# Fitting a nanobody to a sigma-70 region 4 domain

This site poses a problem of mixed chemistry: greasy and aromatic side chains lie among charged ones on a largely helical surface, and a binder must cover the former without stranding the latter away from water. The target is an RNA polymerase sigma-70 region 4 domain-containing protein from a Poribacteria bacterium, possibly just one domain of it. Every structure and outcome here is computed, and none is measured at the bench.

Target sequence: MTDSTTTRLAEADETMAHVKQAVAELSPKQKQVFILRYYQDLALREIGEVMGLQIGTIKSHLFNALRNLRQLLADYVQI

Starting nanobody: QVQLQESGGGTVQPGGSLKLSCSAAPEIVGEILVMGWFRQAPGQEREFVAGILWSGGSTYYADSVKGRFTISRDNAMNAVYLQMNSVKAEDTAVYYCAAAILLLRARRASAYYYWGQGTQVTVSS

This is the structural model for those sequences.
Amino acid sequence: MTDSTTTRLAEADETMAHVKQAVAELSPKQKQVFILRYYQDLALREIGEVMGLQIGTIKSHLFNALRNLRQLLADYVQI
Amino acid sequence: QVQLQESGGGTVQPGGSLKLSCSAAPEIVGEILVMGWFRQAPGQEREFVAGILWSGGSTYYADSVKGRFTISRDNAMNAVYLQMNSVKAEDTAVYYCAAAILLLRARRASAYYYWGQGTQVTVSS
Repeated sequence: MTDSTTTRLAEADETMAHVKQAVAELSPKQKQVFILRYYQDLALREIGEVMGLQIGTIKSHLFNALRNLRQLLADYVQI
Repeated sequence: QVQLQESGGGTVQPGGSLKLSCSAAPEIVGEILVMGWFRQAPGQEREFVAGILWSGGSTYYADSVKGRFTISRDNAMNAVYLQMNSVKAEDTAVYYCAAAILLLRARRASAYYYWGQGTQVTVSS
């Protein structure tokens, strides 16, 4: 029990640092959509209102952000 | 076209059992890293119920359902299931299937890109 719990806590802190680094490599719009979704927990509609973009455009930026981040974070896992 | 489709919702008595299913459309299966179940009762925020890693099949649960609910997957059917046992009144909610394409903060709803339309589960005597 101890190894799994300790590993998750350490990975959470380290993953956040790697996430911030990877997010810095996204395009400006991809970065803003990802931050609003993942860190501010805004619904896609709300993100569209904040950014003045339609839902379809927000979904496209988010999908591309997530795929780029998947490649940049390939060695990290956070549940 | 629907990318995630839930089924199996309905009415069940307290202490009873119900099995939910979720199928993923073939065009999204290659992108999925995590499948999960969330639920939302009226007036409440959507909450995590259970998740399964697509690779390796590791499972994890919200504390409120541990020991009562089991998530599983069928490799051949591109499907996940939620076996709900010993159900309680507080399990009444709309249950949503969701899929994540980035393995990050997978207990949060914001981590999931694809969502089903939801299936109602009602626990009533």

Numbering runs sequentially along each chain, with no antibody scheme. Substitutions are always in the nanobody, and positions 101 to 114 lie in its CDR3 loop. Each trial modifies the current lead, initially the starting design.

## Trial 1

Q: Leu103 packs on target Val77 and Ile79, while Ser110 rests on target Arg37 and hydrogen-bonds to Asp41. What does Leu103Glu + Ser110Lys do?

A: Computed binding goes down, and no reliable pose emerges. Glutamate may suit its greasy neighbors poorly, or lysine may be repelled by Arg37.

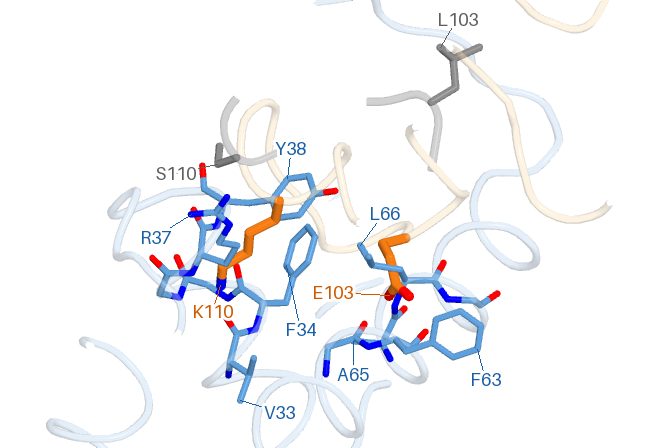
Leu103Glu + Ser110Lys overlaid on the earlier pose near target Arg37 and Tyr38, with old side chains gray, new ones orange and target residues blue. Here and below, any dashes link polar atoms that lie close in one sampled model; the text counts only contacts that most of the models share.

## Trial 2

Q: Arg108 forms a salt bridge with target Asp41. Tyr113 lies against target Leu62, Phe63 and Leu66 and hydrogen-bonds to the Lys59 backbone. How does Arg108Ser + Tyr113Glu fare?

A: It lowers computed binding and leaves the pose uncertain. Removing an ion pair and putting charge on a hydrophobic patch are both plausible costs.

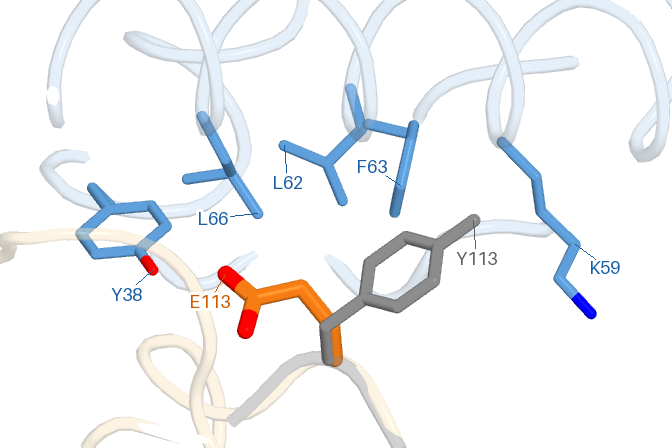
Tyr113Glu overlaid on the earlier pose, with target Lys59, Leu62, Phe63 and Leu66.

## Trial 3

Q: Ala106 touches target Ile79, and Tyr113 covers target Leu62, Phe63 and Leu66. What follows from Ala106Trp + Tyr113Glu?

A: Computed binding drops sharply, with no dependable pose. Both variants containing Glu113 lose ground, which casts suspicion on it, though tryptophan may also crowd position 106.

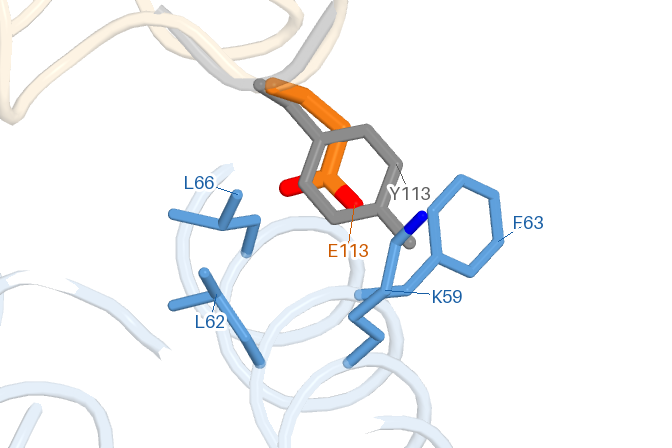
Tyr113Glu on the earlier pose, beside target Leu62, Phe63 and Leu66.

## Trial 4

Q: Ala106 sets its methyl group against target Ile79. What is the effect of Ala106Ser alone?

A: Computed binding goes far down, and the nanobody cannot be placed confidently. A hydroxyl may be unwelcome in a nonpolar spot, but one small contact hardly explains so large a loss.

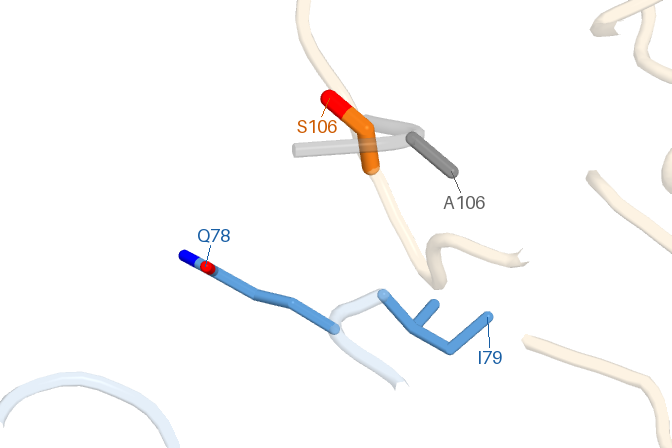
Ala106Ser overlaid on the earlier pose, near target Gln78 and Ile79.

## Trial 5

Q: Leu102 packs on target Leu66, Leu69 and Arg70, and Tyr114 grazes target Phe63. What comes of Leu102Ile + Tyr114Trp?

A: Computed binding stays about level, so neither substitution is kept. Ile102 retains the old partners and adds target Tyr38, while Trp114 packs on Phe63. Nanobody Glu31 gains contact with Phe63 and Ile101 with target Arg67, but Ile101 loses its backbone hydrogen bond to Arg70. These shifts may cancel.

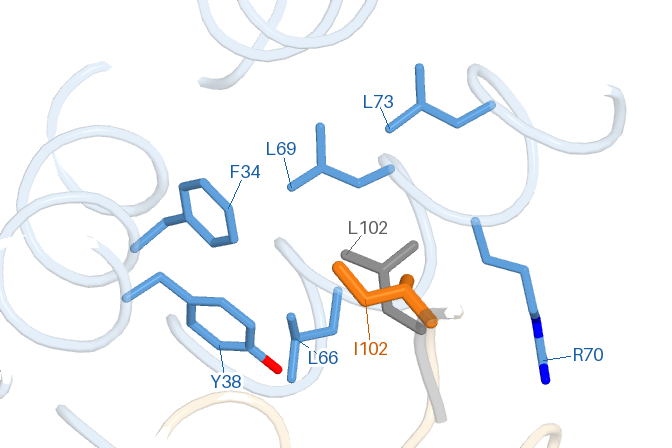
Leu102Ile among target Tyr38, Leu66, Leu69 and Arg70.

## Trial 6

Q: Ala111 packs on target Tyr38 and hydrogen-bonds to it through its own backbone. Tyr113 sits on target Leu62, Phe63 and Leu66. What about Ala111Gly + Tyr113Trp?

A: Down goes computed binding, and the pose is unresolved. Glycine gives up a methyl group and may loosen the loop, while tryptophan may be too large for the patch.

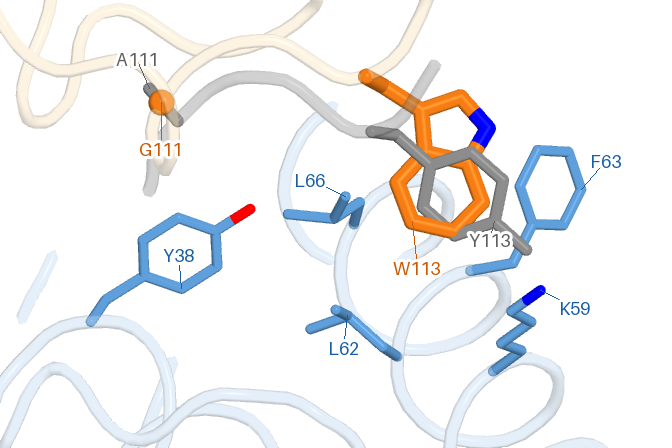
Ala111Gly + Tyr113Trp, with target Tyr38, Leu62, Phe63 and Leu66.

## Trial 7

Q: Arg107 only brushes target Ile79. What does Arg107Phe bring?

A: Computed binding falls, without a trustworthy pose. The arginine's faint contact does not account for this.

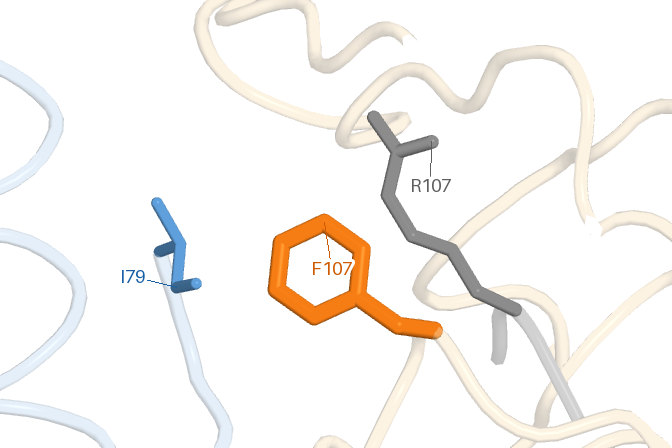
Arg107Phe beside target Ile79.

## Trial 8

Q: Starting again from Arg107 and its glancing contact with target Ile79, what does Arg107Asp do?

A: Computed binding falls steeply, and no pose is convincing. Removing the positive charge hurts and reversing it hurts more, suggesting longer-range electrostatics or a role in shaping the loop.

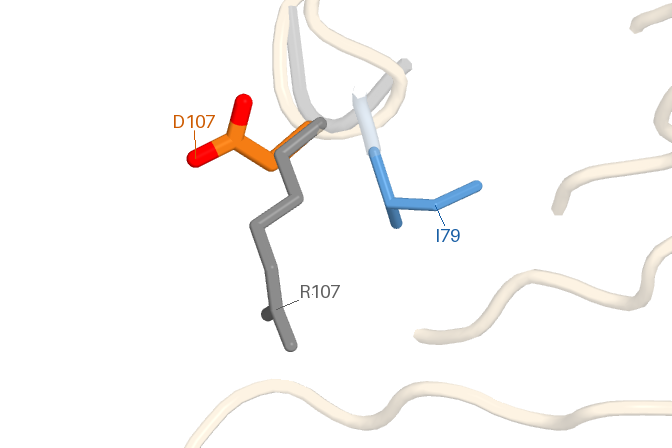
Arg107Asp on the earlier pose, beside target Ile79.

## Trial 9

Q: Leu104 packs among target Val19, Tyr38 and Gln78. How does Leu104Tyr compare?

A: Computed binding goes up, and this becomes the current lead. Tyr104 keeps those partners, reaches target Phe34 and Tyr39, and hydrogen-bonds to Tyr39. Nanobody Ser110 also gains a backbone hydrogen bond to target Arg37 and packing on Asp41. The ring probably fills this aromatic pocket more fully than leucine.

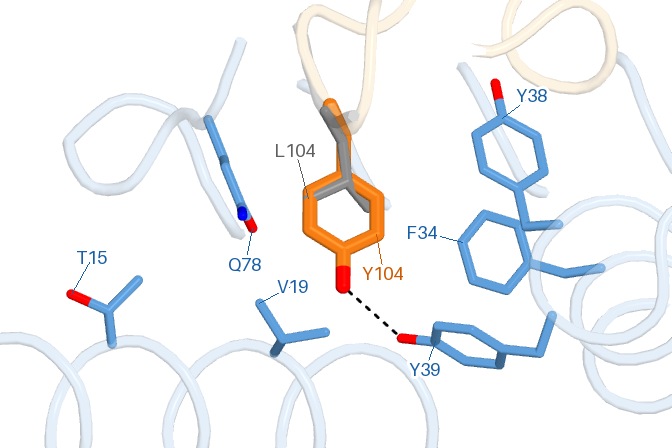
Leu104Tyr among target Val19, Phe34, Tyr38, Tyr39 and Gln78.

## Trial 10

Q: Ala106 now only skims target Gln78 and Ile79. Tyr113 still covers target Leu62, Phe63 and Leu66 and bonds to the Lys59 backbone. What results from Ala106Val + Tyr113Phe?

A: Computed binding rises, and both substitutions join the current lead. Phe113 keeps the packing without the hydrogen bond, so the hydroxyl appears dispensable. Val106 has no steady target contact, and nanobody Ser110 stops packing on target Asp41. The contacts do not explain the gain, and neither substitution can claim it alone.

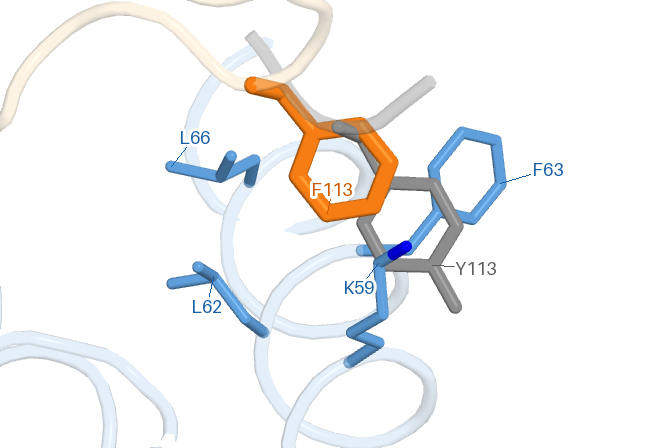
Tyr113Phe with target Lys59, Leu62, Phe63 and Leu66.

## Trial 11

Q: Arg105 hydrogen-bonds to the backbone of target Tyr38 and leans on Tyr39. What happens with Arg105Tyr?

A: A large drop in computed binding follows, with no settled pose. A rigid, neutral ring probably cannot replace arginine's long reach and charged hydrogen-bond donor.

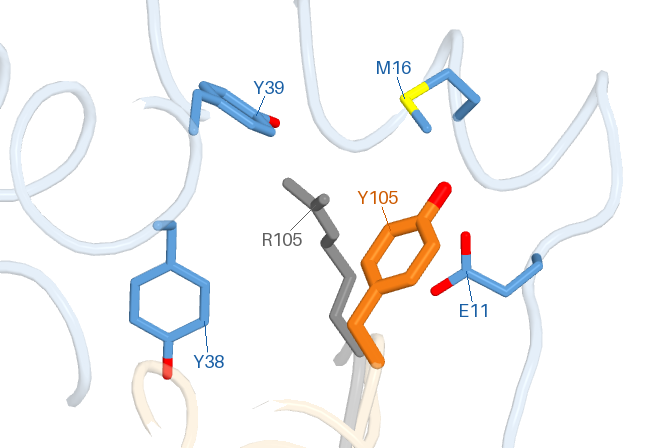
Arg105Tyr overlaid on the earlier pose, near target Glu11, Tyr38 and Tyr39.

## Trial 12

Q: In CDR1, Glu31 forms salt bridges with target Arg67 and Arg70, packs on Phe63 and Arg67, and bonds to Arg70 through its backbone. Ser110 touches target Arg37 and hydrogen-bonds to Asp41. How does Glu31Asp + Ser110Trp fare?

A: Computed binding goes down heavily, and the placement is unreliable. Aspartate may be too short for the arginines, or tryptophan too bulky for serine's polar niche.

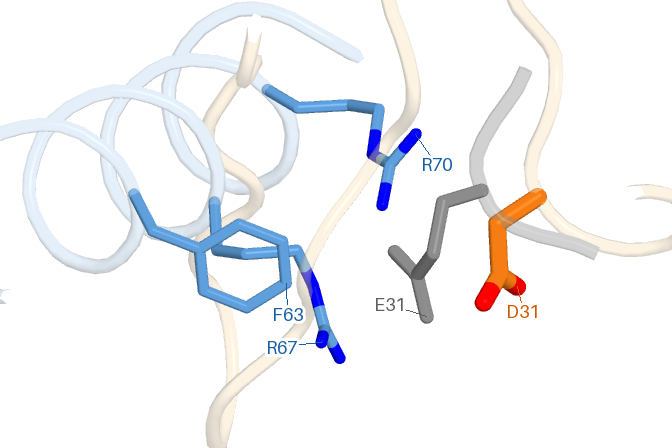
Glu31Asp on the earlier pose, facing target Phe63, Arg67 and Arg70.

## Trial 13

Q: Leu103 now packs on target Val77, and Ser110 still contacts target Arg37 and Asp41. What does Leu103Ile + Ser110Asp do?

A: It sends computed binding far down, leaving no credible pose. Aspartate would put negative charge beside Asp41, a likely source of repulsion, although this pair cannot separate the two substitutions.

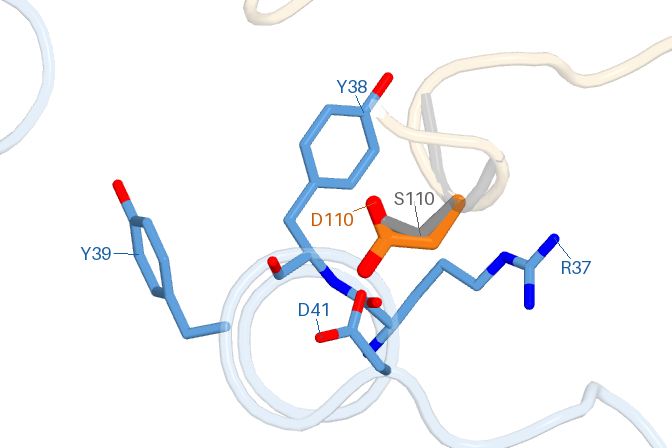
Ser110Asp on the earlier pose, with target Arg37, Tyr38, Tyr39 and Asp41.

## Trial 14

Q: Ile101 packs on target Phe63 and Leu66, its backbone bonding to Arg70. Arg108 pairs with target Asp41. What follows Ile101Val + Arg108Asn?

A: Computed binding is much lower, and the pose is in doubt. Valine offers less hydrophobic surface and asparagine cannot form the salt bridge, so either or both may be responsible.

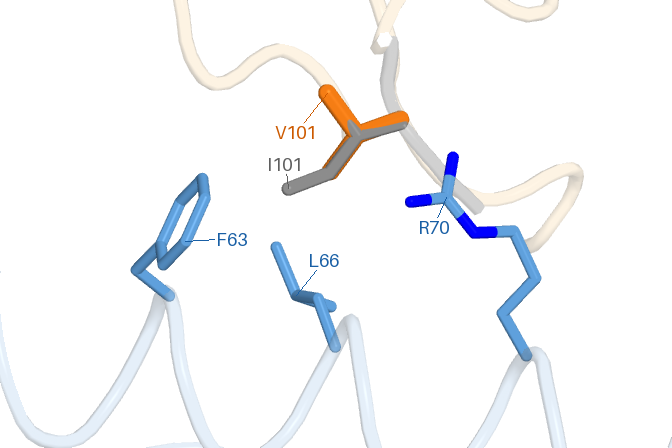
Ile101Val overlaid on the earlier pose, by target Phe63, Leu66 and Arg70.

## Trial 15

Q: Gly57 in CDR2 has no lasting target contact, and Tyr114 just grazes target Phe63. What is the result of Gly57Phe + Tyr114Lys?

A: Computed binding plunges, with no clear placement. The old contacts offer little explanation. Glycine may allow a backbone turn that phenylalanine resists, or lysine may be unwelcome near Phe63.

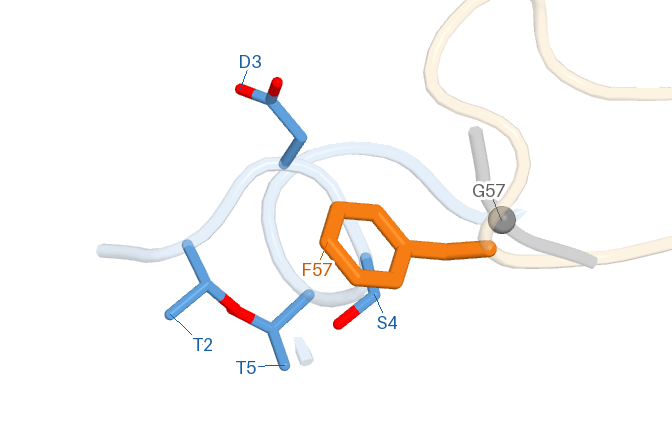
Gly57Phe on the earlier pose, near target Thr2, Asp3, Ser4 and Thr5.

## Trial 16

Q: Ser55 in CDR2 makes no steady contact, while Phe113 covers target Leu62, Phe63 and Leu66. What does Ser55Gly + Phe113Arg give?

A: The result is a steep fall in computed binding and an uncertain pose. As with glutamate earlier, charge at 113 probably suits the greasy patch badly, though Gly55 may contribute.

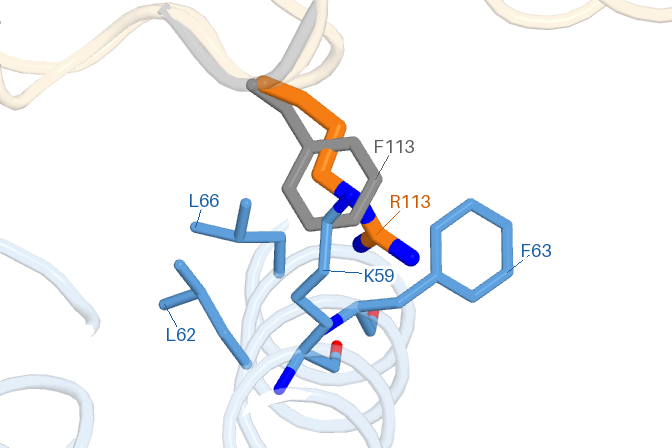
Phe113Arg on the earlier pose, with target Lys59, Leu62, Phe63 and Leu66.

## Trial 17

Q: Tyr60 in CDR2 has no steady target contact in the current lead, and Leu103 touches target Val77. How does Tyr60Phe + Leu103Ile compare?

A: Computed binding climbs, and both substitutions are carried forward. Phe60 still has no steady partner, while Ile103 packs on target Ala10 instead of Val77. The source of the gain is unclear, but isoleucine's acceptance here points to Ser110Asp as the likelier problem in trial 13.

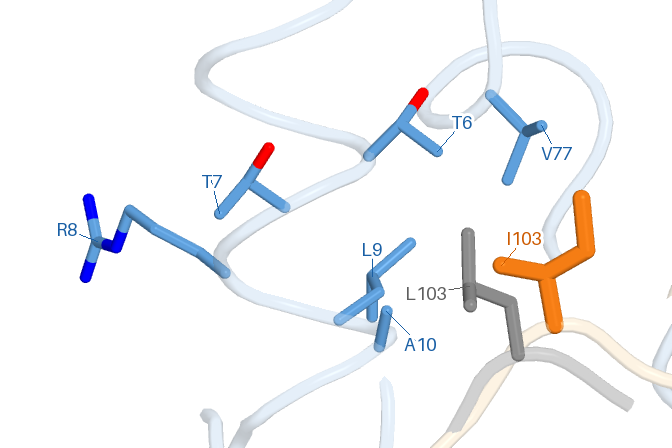
Leu103Ile with target Thr6, Leu9, Ala10 and Val77.

## Trial 18

Q: Leu53 in CDR2 lightly touches target Thr6. What does Leu53Asp do?

A: Computed binding goes down by a wide margin, and no firm pose appears. The light contact does not explain this, though a charge here might be costly to bury or might disturb neighboring loops.

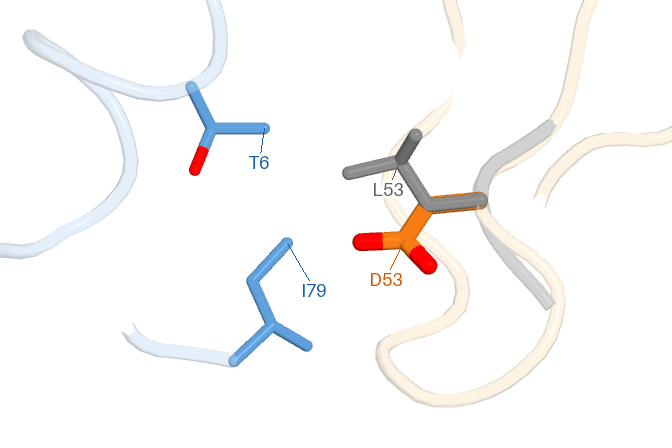
Leu53Asp overlaid on the earlier pose, near target Thr6 and Ile79.

## Trial 19

Q: Leu33 in CDR1 packs on target Arg70, and Ile103 on target Ala10. What comes of Leu33Thr + Ile103Pro?

A: Computed binding goes up, and both substitutions enter the current lead. Thr33 only brushes target Arg70, Val77 and Ile79. Pro103 packs on target Thr6 and Val77 and makes a backbone-to-backbone hydrogen bond with Ala10. Nanobody Ser55 now meets target Gln78, and Phe60 meets target Thr7 and Glu11. Proline may stiffen CDR3 in a useful shape, but its share cannot be separated from threonine's.

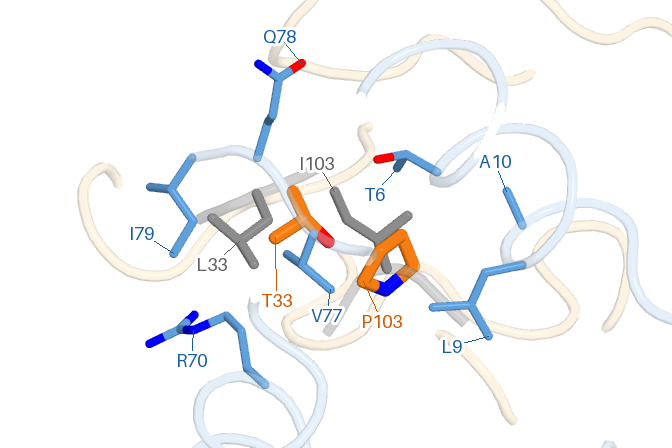
Leu33Thr + Ile103Pro with target Thr6, Ala10, Arg70, Val77 and Ile79.

## What this target wants

The best design is the one from trial 19, carrying Leu33Thr + Tyr60Phe + Leu103Pro + Leu104Tyr + Ala106Val + Tyr113Phe. Its computed binding is far above the start's, and its interface is predicted with confidence.

Final nanobody: QVQLQESGGGTVQPGGSLKLSCSAAPEIVGEITVMGWFRQAPGQEREFVAGILWSGGSTFYADSVKGRFTISRDNAMNAVYLQMNSVKAEDTAVYYCAAAILPYRVRRASAYFYWGQGTQVTVSS

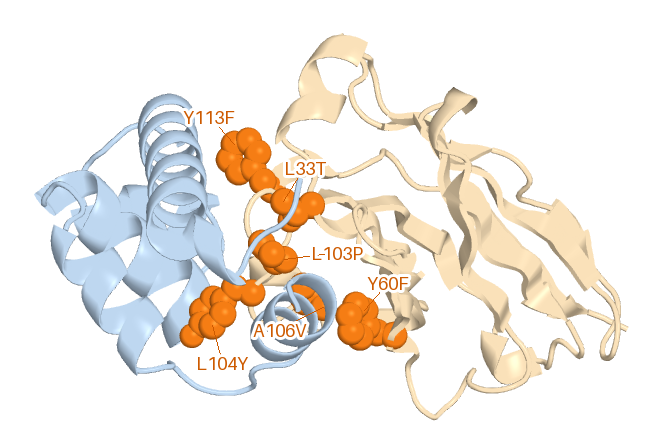
The final complex, with the target pale blue, the nanobody pale orange and side chains that differ from the start as orange spheres.

The predictions favor a hydrophobic core supplied by CDR3. Ile101, Leu102 and Phe113 cover the target helix bearing Leu62, Phe63, Leu66 and Leu69. Tyr104, the only improvement isolated by a single substitution, ends up among target Leu9, Ala12, Val19, Phe34 and Tyr38, with the small Ala111 also against Tyr38. Nonpolar Pro103 and Val106, along with Arg105, make backbone hydrogen bonds to target Ala10, and Leu53 and Phe60 add packing nearby.

Around that core, the predictions favor matched polar groups: Glu31 for target Arg67 and Arg70, Arg105 for the Tyr38 backbone, and Arg108 and a small Ser110 for target Asp41. Arg107 is also worth keeping, despite its scant contact.

Single substitutions argue against serine at 106, tyrosine at 105, phenylalanine or aspartate at 107, and aspartate at 53. On the weaker evidence of paired substitutions, the predictions also disfavor charge at 103 or 113, charge or bulk at 110, and giving up the arginine at 108.